The target is a peptidase C39-like domain-containing protein from Aerococcus. Its binding site is a largely hydrophobic surface spanning helices, strands and loops, and the binder is a helical minibinder of 72 residues.

Target sequence: MTDWKGLDPKAFNRYRSWKNSSSPGICGSYCCSVLVHYHTLKDTGVDLDKDTLVAGFKEIVDDKRPYRGSFIWDIALALSMFCEKMPYQVKAGLLTEINLPDLIDQGFGPFIVGLQKPLKSSYGNHWIVVYAYRYNQAGQLFYLAYDNQGRSQVEVPASQSLTYCYLAAEEEVTADVYISDAEK

Starting binder sequence: SMAKRVRRDFFKIFKERLLELKERKKGASNAKEIEATIELAFDKMDKALEEETDESFEDVEEVLFEIVKLAE

Structure prediction before any mutation:
């Protein structure tokens, strides 16, 4: 068993109150709001309003379809639209279990990650925000995450995830391809 | 549209990661099954970009879940 590697769990304690109590279909909007809030607070000191952020992301996603069951590219689209004039690139990738530890070690995060029912998720299909990882004694990979259901420090098996999405500074280069509305 | 461009970029990323996975699993006892399933994923992604239906996108995810399970 190793210690958690990644961002400080205490930085996520405030998000316990960022709880999706209204509809299962908006868990992605809460995750997007946490990413934008975390980066803005860390980088600028501005403490953005929760209700304003969540309403903004709901408006983007609700215009397309119910957010519940949305695909990762719907999440990335919403982030791209919201962050259009912010100094962040939206990055995304596949094979979360293989790729997230290296990204976390490089200082990236937090990440929106989709937990998948067909991959044995006890949450079913659900969006979470992952910010740290560790291996248990058997060598199995676990993530530490905000679950938008009242907890900010849940441990989940990495095997339950497939895709991920995160914000990076515009000048940072990663193996993941950045997603932009203007370049494609 | 912006949504179409985002989906195309995702599938480009997905294809690149699946090719890397194929190479990594080249020596595995189930390497042939992994490769065949990756080929199916490419076909489903191409079809989904043409059809653009929720069902076609769900078909992509289902094959990707199979690949993850096979690569364990």
């Amino acid at each position: 068993m190793t210690d958690w590697k990644g961002l400080d769990p205490k930085a996520f304690n405030r998000y316990r109150s960022w709880k999706n109590s209204s509809s299962p279909g908006i868990c992605g909007s809460y995750c997007c709001s946490v990413l934008v809030h975390y980066h803005t607070l860390k980088d600028t000191g501005v403490d953005l309003d929760k209700d304003t952020l969540v309403a903004g992301f709901k408006e983007i996603v609700d215009d397309k379809r119910p957010y519940r069951g949305s695909f990762i590219w719907d999440i990335a689209l919403a982030l791209s639209m919201f962050c259009e004039k912010m100094p962040y690139q939206v990055k995304a990738g596949l094979l979360t279990e293989i790729n997230l530890p290296d990204l976390i070690d490089q200082g990236f995060g937090p990440f929106i990650v989709g937990l998948q029912k067909p991959l044995k998720s006890s949450y079913g299909n659900h969006w979470i925000v992952v910010y740290a990882y560790r291996y248990n004694q058997a060598g199995q990979l676990f993530y530490l995450a905000y679950d938008n259901q009242g907890r900010s420090q849940v441990e989940v098996p990495a095997s339950q995830s497939l895709t991920y999405c995160y914000l990076a500074a515009e000048e940072e280069v990663t193996a993941d391809v950045y997603i932009s509305d203007a370049e494609k | 549209s912006m949504a179409k461009r985002v989906r195309r970029d995702f599938f480009k990323i997905f294809k690149e990661r699946l090719l890397e996975l194929k190479e990594r699993k080249k020596g595995a006892s189930n390497a042939k099954e992994i490769e065949a399933t990756i080929e199916l994923a490419f076909d489903k992604m191409d079809k989904a970009l043409e059809e653009e239906t929720d069902e076609s996108f769900e078909d992509v995810e289902e094959v990707l879940f199979e690949i993850v399970k096979l690569a364990e």

At the start, the binder's first helix lies across target Trp73, Leu77 and Leu94, while its third helix runs from target Phe71 to Leu119. All structures and all effects on binding here are computed, not measured. Each variant is made from, and compared with, the best design so far, called the incumbent. Mutations are always in the binder.

True or false: leucine in place of Phe14 changes binding very little?

Result: False; predicted binding deteriorates sharply. In the first helix, Phe14 rests against target Trp73, Leu94 and Thr163. The leucine variant cannot be placed reliably on the target, so its contacts are unknown, but the large ring probably serves as an anchor. Phe14 stays.

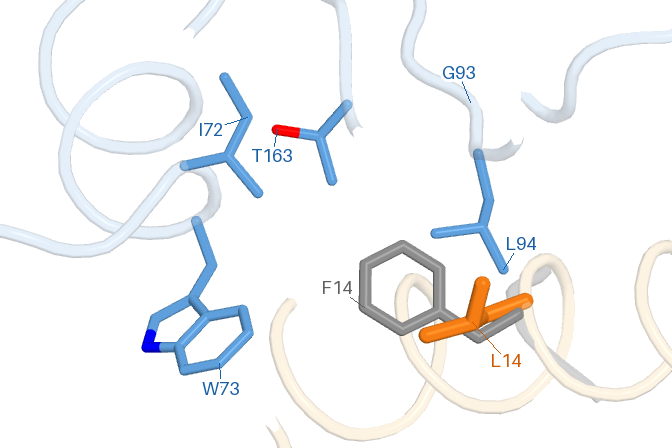
Leucine (orange) in place of Phe14 (gray), overlaid on the incumbent's pose, with target Ile72, Trp73, Leu94 and Thr163 in blue. Throughout, dashed lines are the polar contacts of just the one model drawn; the text counts only contacts that most of the models share.

Would you call isoleucine in place of Phe65 a gain or a loss for binding?

Result: A predicted gain, and this variant becomes the incumbent. From the third helix, Phe65 touches target Gln116, Pro118, Leu119 and Leu162; isoleucine keeps all but Leu162 in this model. No added contact explains the gain, though a compact side chain may fit more comfortably beside the target loop.

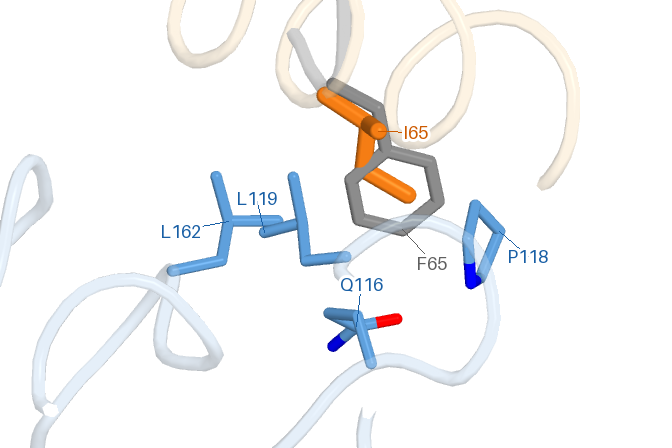
Isoleucine in place of Phe65, with target Gln116, Pro118, Leu119 and Leu162.

How would you characterise the impact of valine in place of Phe10 on the bound state?

Result: The modelled bound state is greatly stabilised, and valine is carried forward. Phe10 reaches from the first helix to target Ile72, Trp73, Ala76 and Ala92, whereas valine meets only Trp73. Around it, binder Val6 shifts from target Trp73 to Ala76, binder Phe14 gains target Gly93, and binder Val60 gains target Trp73. The ring may have been propping its neighbours away from the surface.

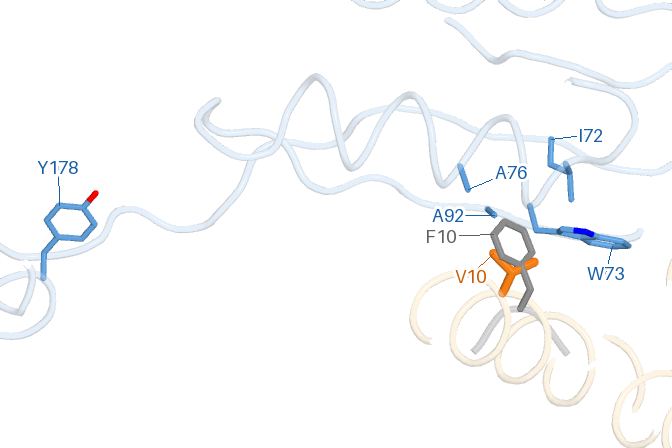
Valine in place of Phe10, with target Ile72, Trp73, Ala76 and Ala92.

Is the variant with phenylalanine in place of Asp54 worth pursuing?

Result: Not for binding, which is predicted to be about the same. This third-helix position trades a salt bridge with target Arg65 for packing against target Tyr67 and Phe71 and a backbone hydrogen bond to Tyr67. Binder Glu52 and Phe57 also engage that tyrosine. The gains and the loss may cancel, and the incumbent stands.

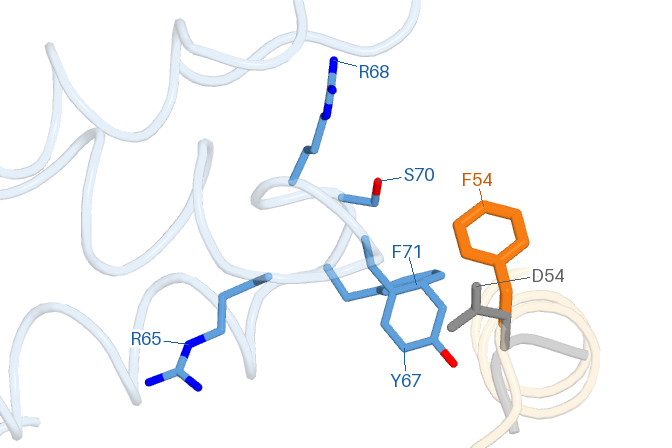
Phenylalanine in place of Asp54, with target Arg65, Tyr67 and Phe71.

Does valine in place of Phe14 strengthen binding?

Result: No, computed binding gets far weaker. In the incumbent, Phe14 spans target Ile72, Trp73, Gly93, Leu94 and Thr163, of which valine retains only Leu94. A new contact between binder Val68 and target Leu162 does not compensate. Since leucine also fares badly, hydrophobicity alone seems insufficient without the ring's breadth.

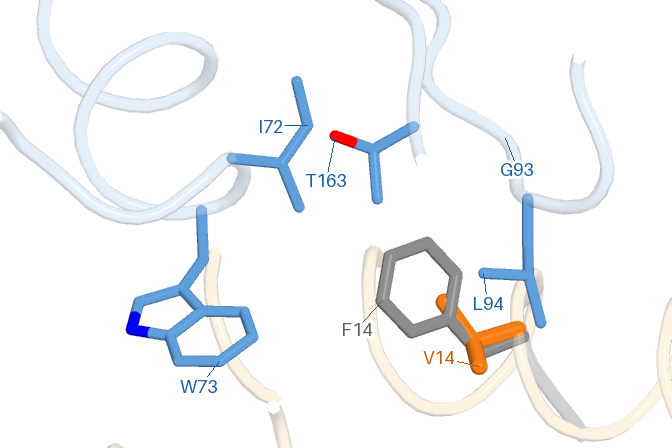
Valine in place of Phe14, with target Ile72, Trp73, Gly93, Leu94 and Thr163.

True or false: combining methionine in place of Phe11, glutamine in place of Glu61 and valine in place of Ile65 changes binding very little?

Result: True, as computed, so none is kept. Methionine preserves the first helix's contact with target Trp73. Glutamine stays against target Phe71 and adds a hydrogen bond to Gln116, while valine lacks the contact with target Leu162 that Ile65 now makes. Binder Arg17 also gains target Ala175. Individual effects could be small or could offset one another.

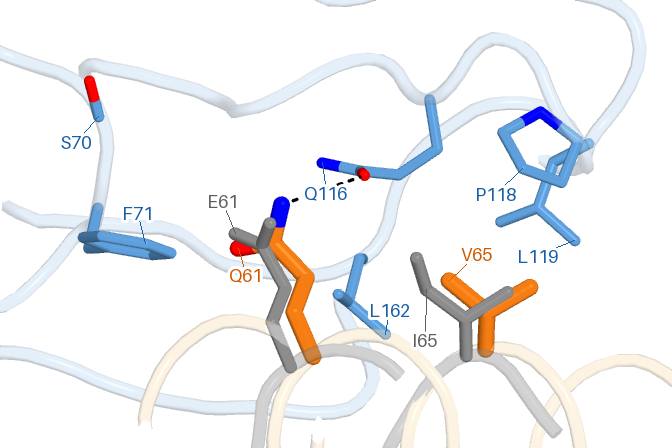
Valine in place of Ile65 and glutamine in place of Glu61, with target Phe71, Gln116, Leu119 and Leu162.

In your view, is tyrosine in place of Phe57 a gain or a loss?

Result: Seemingly neither; the prediction is a wash. Either ring sits against target Phe71 and Trp73 from the third helix, and the added hydroxyl finds no new partner. Phe57 remains.

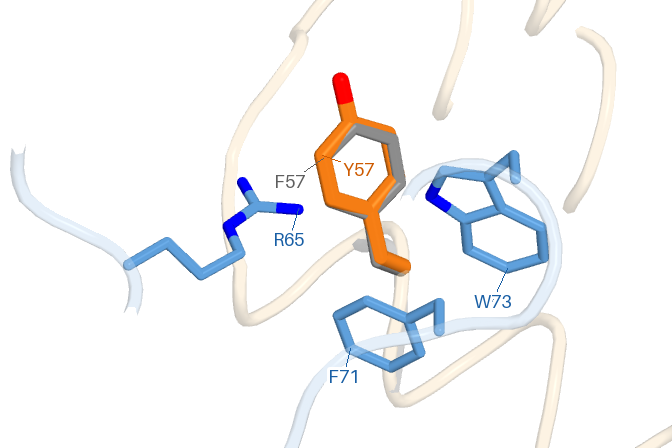
Tyrosine in place of Phe57, with target Arg65, Phe71 and Trp73.

What does lysine in place of Arg24 do to the bound state?

Result: The modelled bound state is essentially unaltered, and arginine stays. Both positive side chains only graze target Ile98, suggesting that this first-helix position is peripheral. The salt bridge from binder Asp54 to target Arg65 also disappears, at no evident cost.

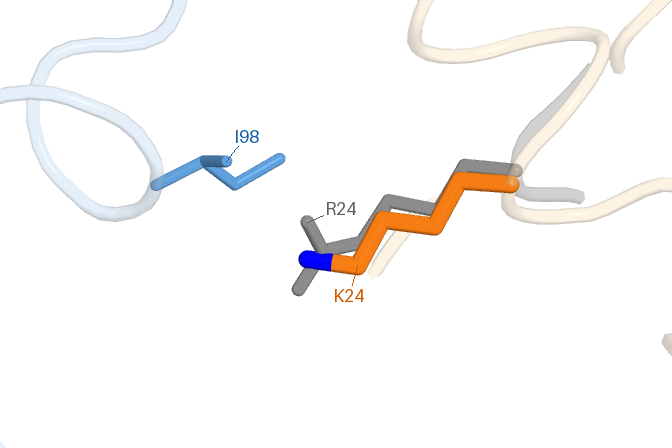
Lysine in place of Arg24, with target Ile98.

Is phenylalanine in place of Val6 worth pursuing for binding?

Result: No, it is predicted to bind worse. Val6, early in the first helix, nestles against target Ala76 and Leu77. Phenylalanine additionally reaches target Ser80, but binder Met2 loses its hold on target Leu77 and Ser80. The larger residue appears to win its contact by displacing a neighbour.

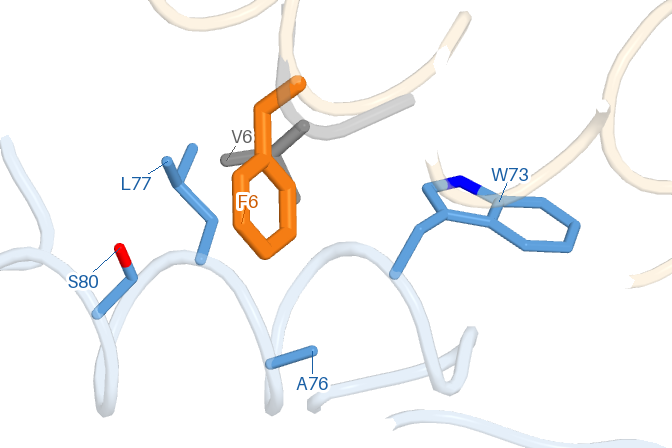
Phenylalanine in place of Val6, with target Ala76, Leu77 and Ser80.

Does methionine in place of Leu64 strengthen binding?

Result: No, predicted binding stays about the same, and leucine is retained. Both side chains link the third helix to target Leu94 and Leu162, although binder Arg17 slips off Leu94 in the variant. This patch seems to accept either similarly sized hydrophobic residue.

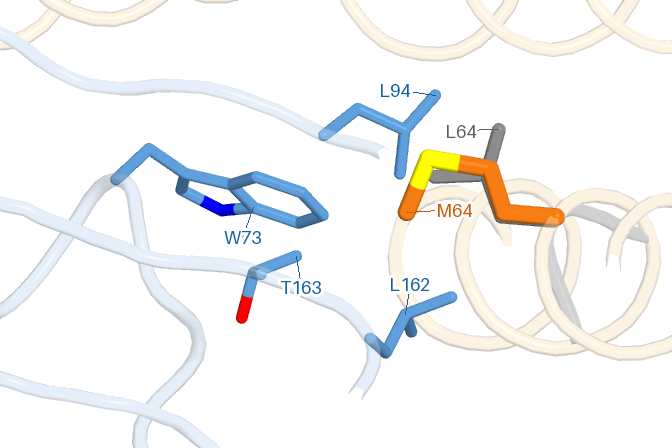
Methionine in place of Leu64, with target Leu94 and Leu162.

True or false: histidine in place of Glu58, together with glycine in place of both Ile65 and Val68, changes binding very little?

Result: False; computed binding deteriorates. Histidine still leans on target Phe71. Ile65, however, had covered target Gln116, Pro118, Leu119 and Leu162, and Val68 had met Leu119; the glycines scarcely brush this patch. Lost packing and glycine's tendency to loosen helices are plausible causes, though no mutation is tested alone.

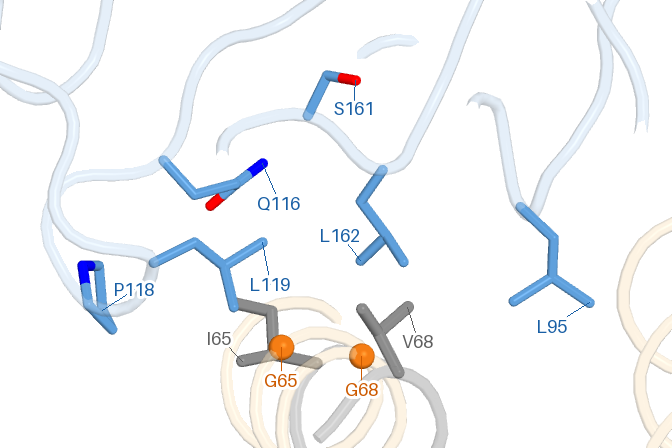
Glycine in place of Ile65 and Val68, with target Gln116, Pro118, Leu119 and Leu162.

Would you judge valine in place of Asp54 a gain or a loss?

Result: Neither, according to the prediction, so the incumbent holds. Valine gives up the salt bridge to target Arg65 and only skims target Phe71. With so little replacing it, the bridge appears to contribute little, as is common for charge pairs exposed to water.

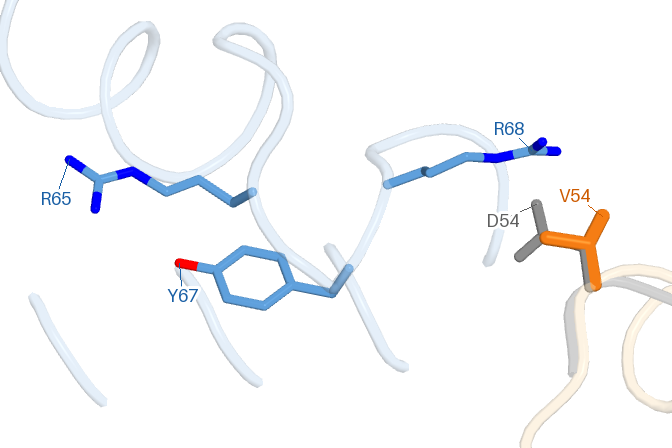
Valine in place of Asp54, with target Arg65, Tyr67 and Arg68.

How does glutamine in place of Val10 affect the bound state?

Result: The modelled bound state is destabilised. Glutamine keeps valine's contact with target Trp73, reaches Ile72 and forms a hydrogen bond to the Trp73 backbone. That bond probably fails to repay the cost of stripping water from an amide in hydrophobic surroundings.

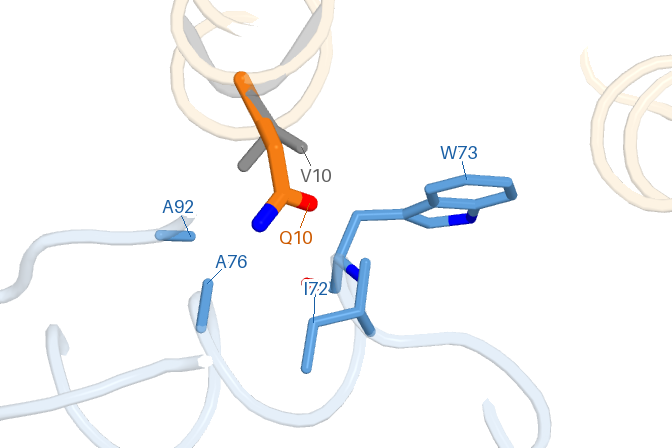
Glutamine in place of Val10, with target Ile72, Trp73, Ala76 and Ala92.

Is the variant with isoleucine in place of Val10 worth pursuing?

Result: Not for binding; the prediction hardly moves, and valine stays. Isoleucine touches target Ile72 and Ala92 as well as Trp73, but binder Phe14 loses contact with that tryptophan. There seems to be room for a slightly larger aliphatic residue, without net benefit.

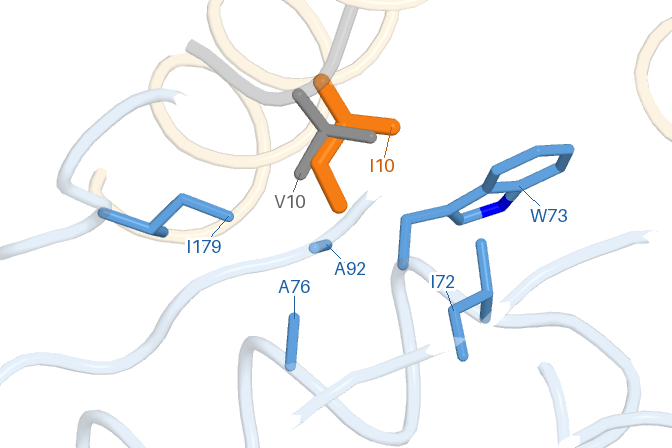
Isoleucine in place of Val10, with target Ile72, Trp73 and Ala92.

Does methionine in place of Glu61 strengthen binding?

Result: No, binding is expected to stay about the same. Methionine keeps glutamate's contact with target Phe71 and extends to Trp73, which binder Val60 then no longer touches. One third-helix contact apparently substitutes for another, and Glu61 remains.

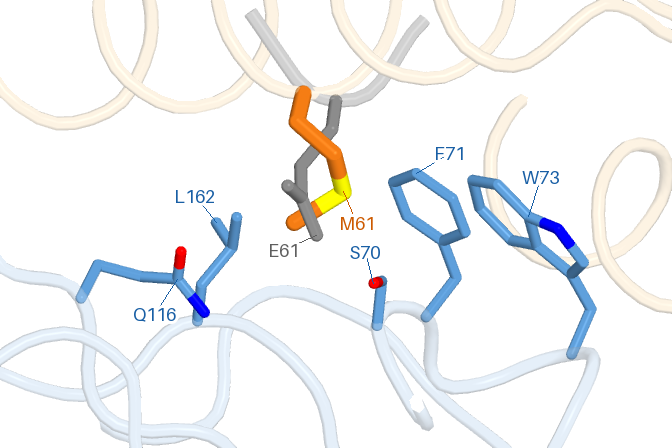
Methionine in place of Glu61, with target Phe71 and Trp73.

True or false: leucine in place of Glu58 changes binding very little?

Result: True, in the prediction, and the mutation is set aside. Both residues lie against target Phe71. The carbon portion of glutamate may already supply what packing this third-helix position can offer.

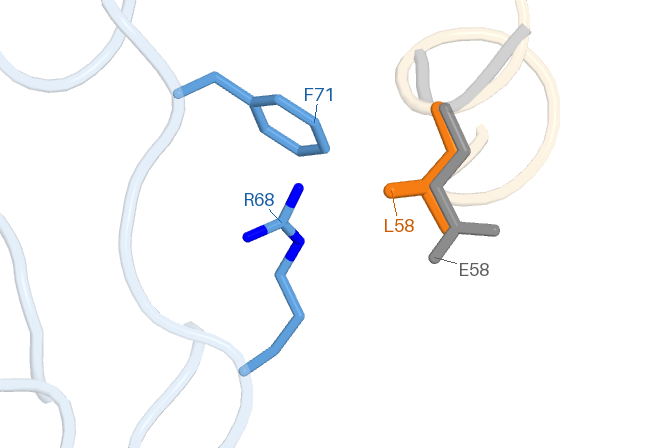
Leucine in place of Glu58, with target Arg68 and Phe71.

Is it a gain or a loss to combine glutamine in place of Arg17, phenylalanine in place of Asp54 and glutamine in place of Glu72?

Result: A predicted gain, and all three mutations enter the incumbent. In the first helix, Gln17 keeps arginine's packing against target Leu94 and adds hydrogen bonds to the Leu94 backbone and target Tyr164. At the binder's tail, Gln72 turns a glancing contact with target Ser159 into a hydrogen bond to its backbone. Phe54 again exchanges target Arg65 for Tyr67 and Phe71. Binder Phe57 gains target Tyr67, and binder Val68 takes over target Leu162 from Leu64. Because Phe54 alone made little difference, the glutamines are the likelier contributors, though their shares cannot be separated.

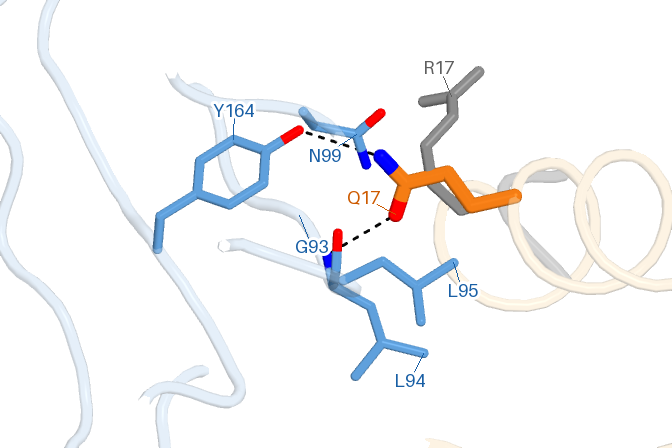
Glutamine in place of Arg17, with target Gly93, Leu94 and Tyr164.

How would you describe the impact of serine in place of Phe54 on the bound state?

Result: Its computed stability is about the same, so Phe54 stays. Serine loses the packing and backbone hydrogen bond with target Tyr67 and is left just brushing target Phe71. This again suggests that position 54 matters little.

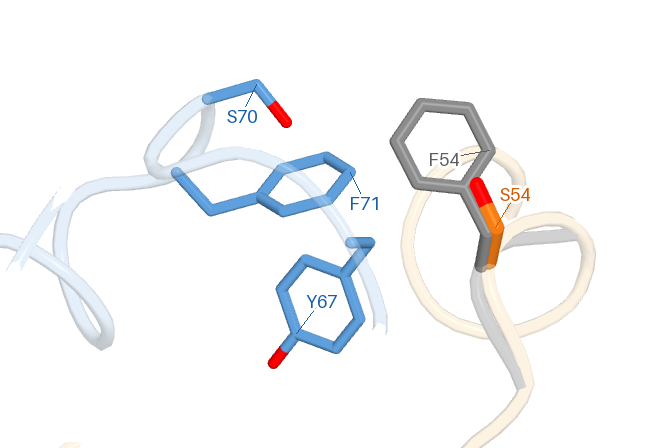
Serine in place of Phe54, with target Tyr67, Ser70 and Phe71.

The best design overall carries Val10, Gln17, Phe54, Ile65 and Gln72. Its interface is modelled with confidence, and it is predicted to bind far better than the start.

Final binder sequence: SMAKRVRRDVFKIFKEQLLELKERKKGASNAKEIEATIELAFDKMDKALEEETFESFEDVEEVLIEIVKLAQ

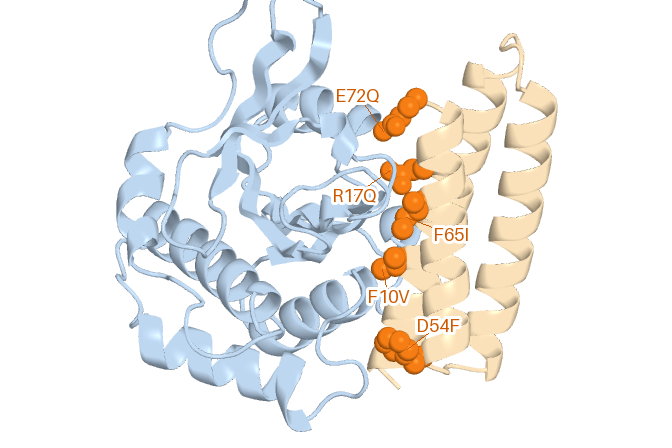
The final complex, with the target pale blue, the binder pale orange and side chains that differ from the start as orange spheres.

For this target, the predictions favor a broad aromatic anchor at binder position 14, bridging target Trp73 and Leu94, with compact hydrophobic residues beside it: valine at 6, and valine or isoleucine at 10. On the third helix, they favor isoleucine over phenylalanine at 65, with Val68 alongside to cover target Leu119. Glutamines at 17 and 72, hydrogen bonded to the target backbone, are favored in combination. Binder positions 24, 54, 57, 58, 61 and 64 tolerate the replacements tried. The predictions argue against shrinking Phe14, putting bulky rings at 6 or 10, placing a polar amide at 10 and, probably, paring 65 and 68 down to glycine.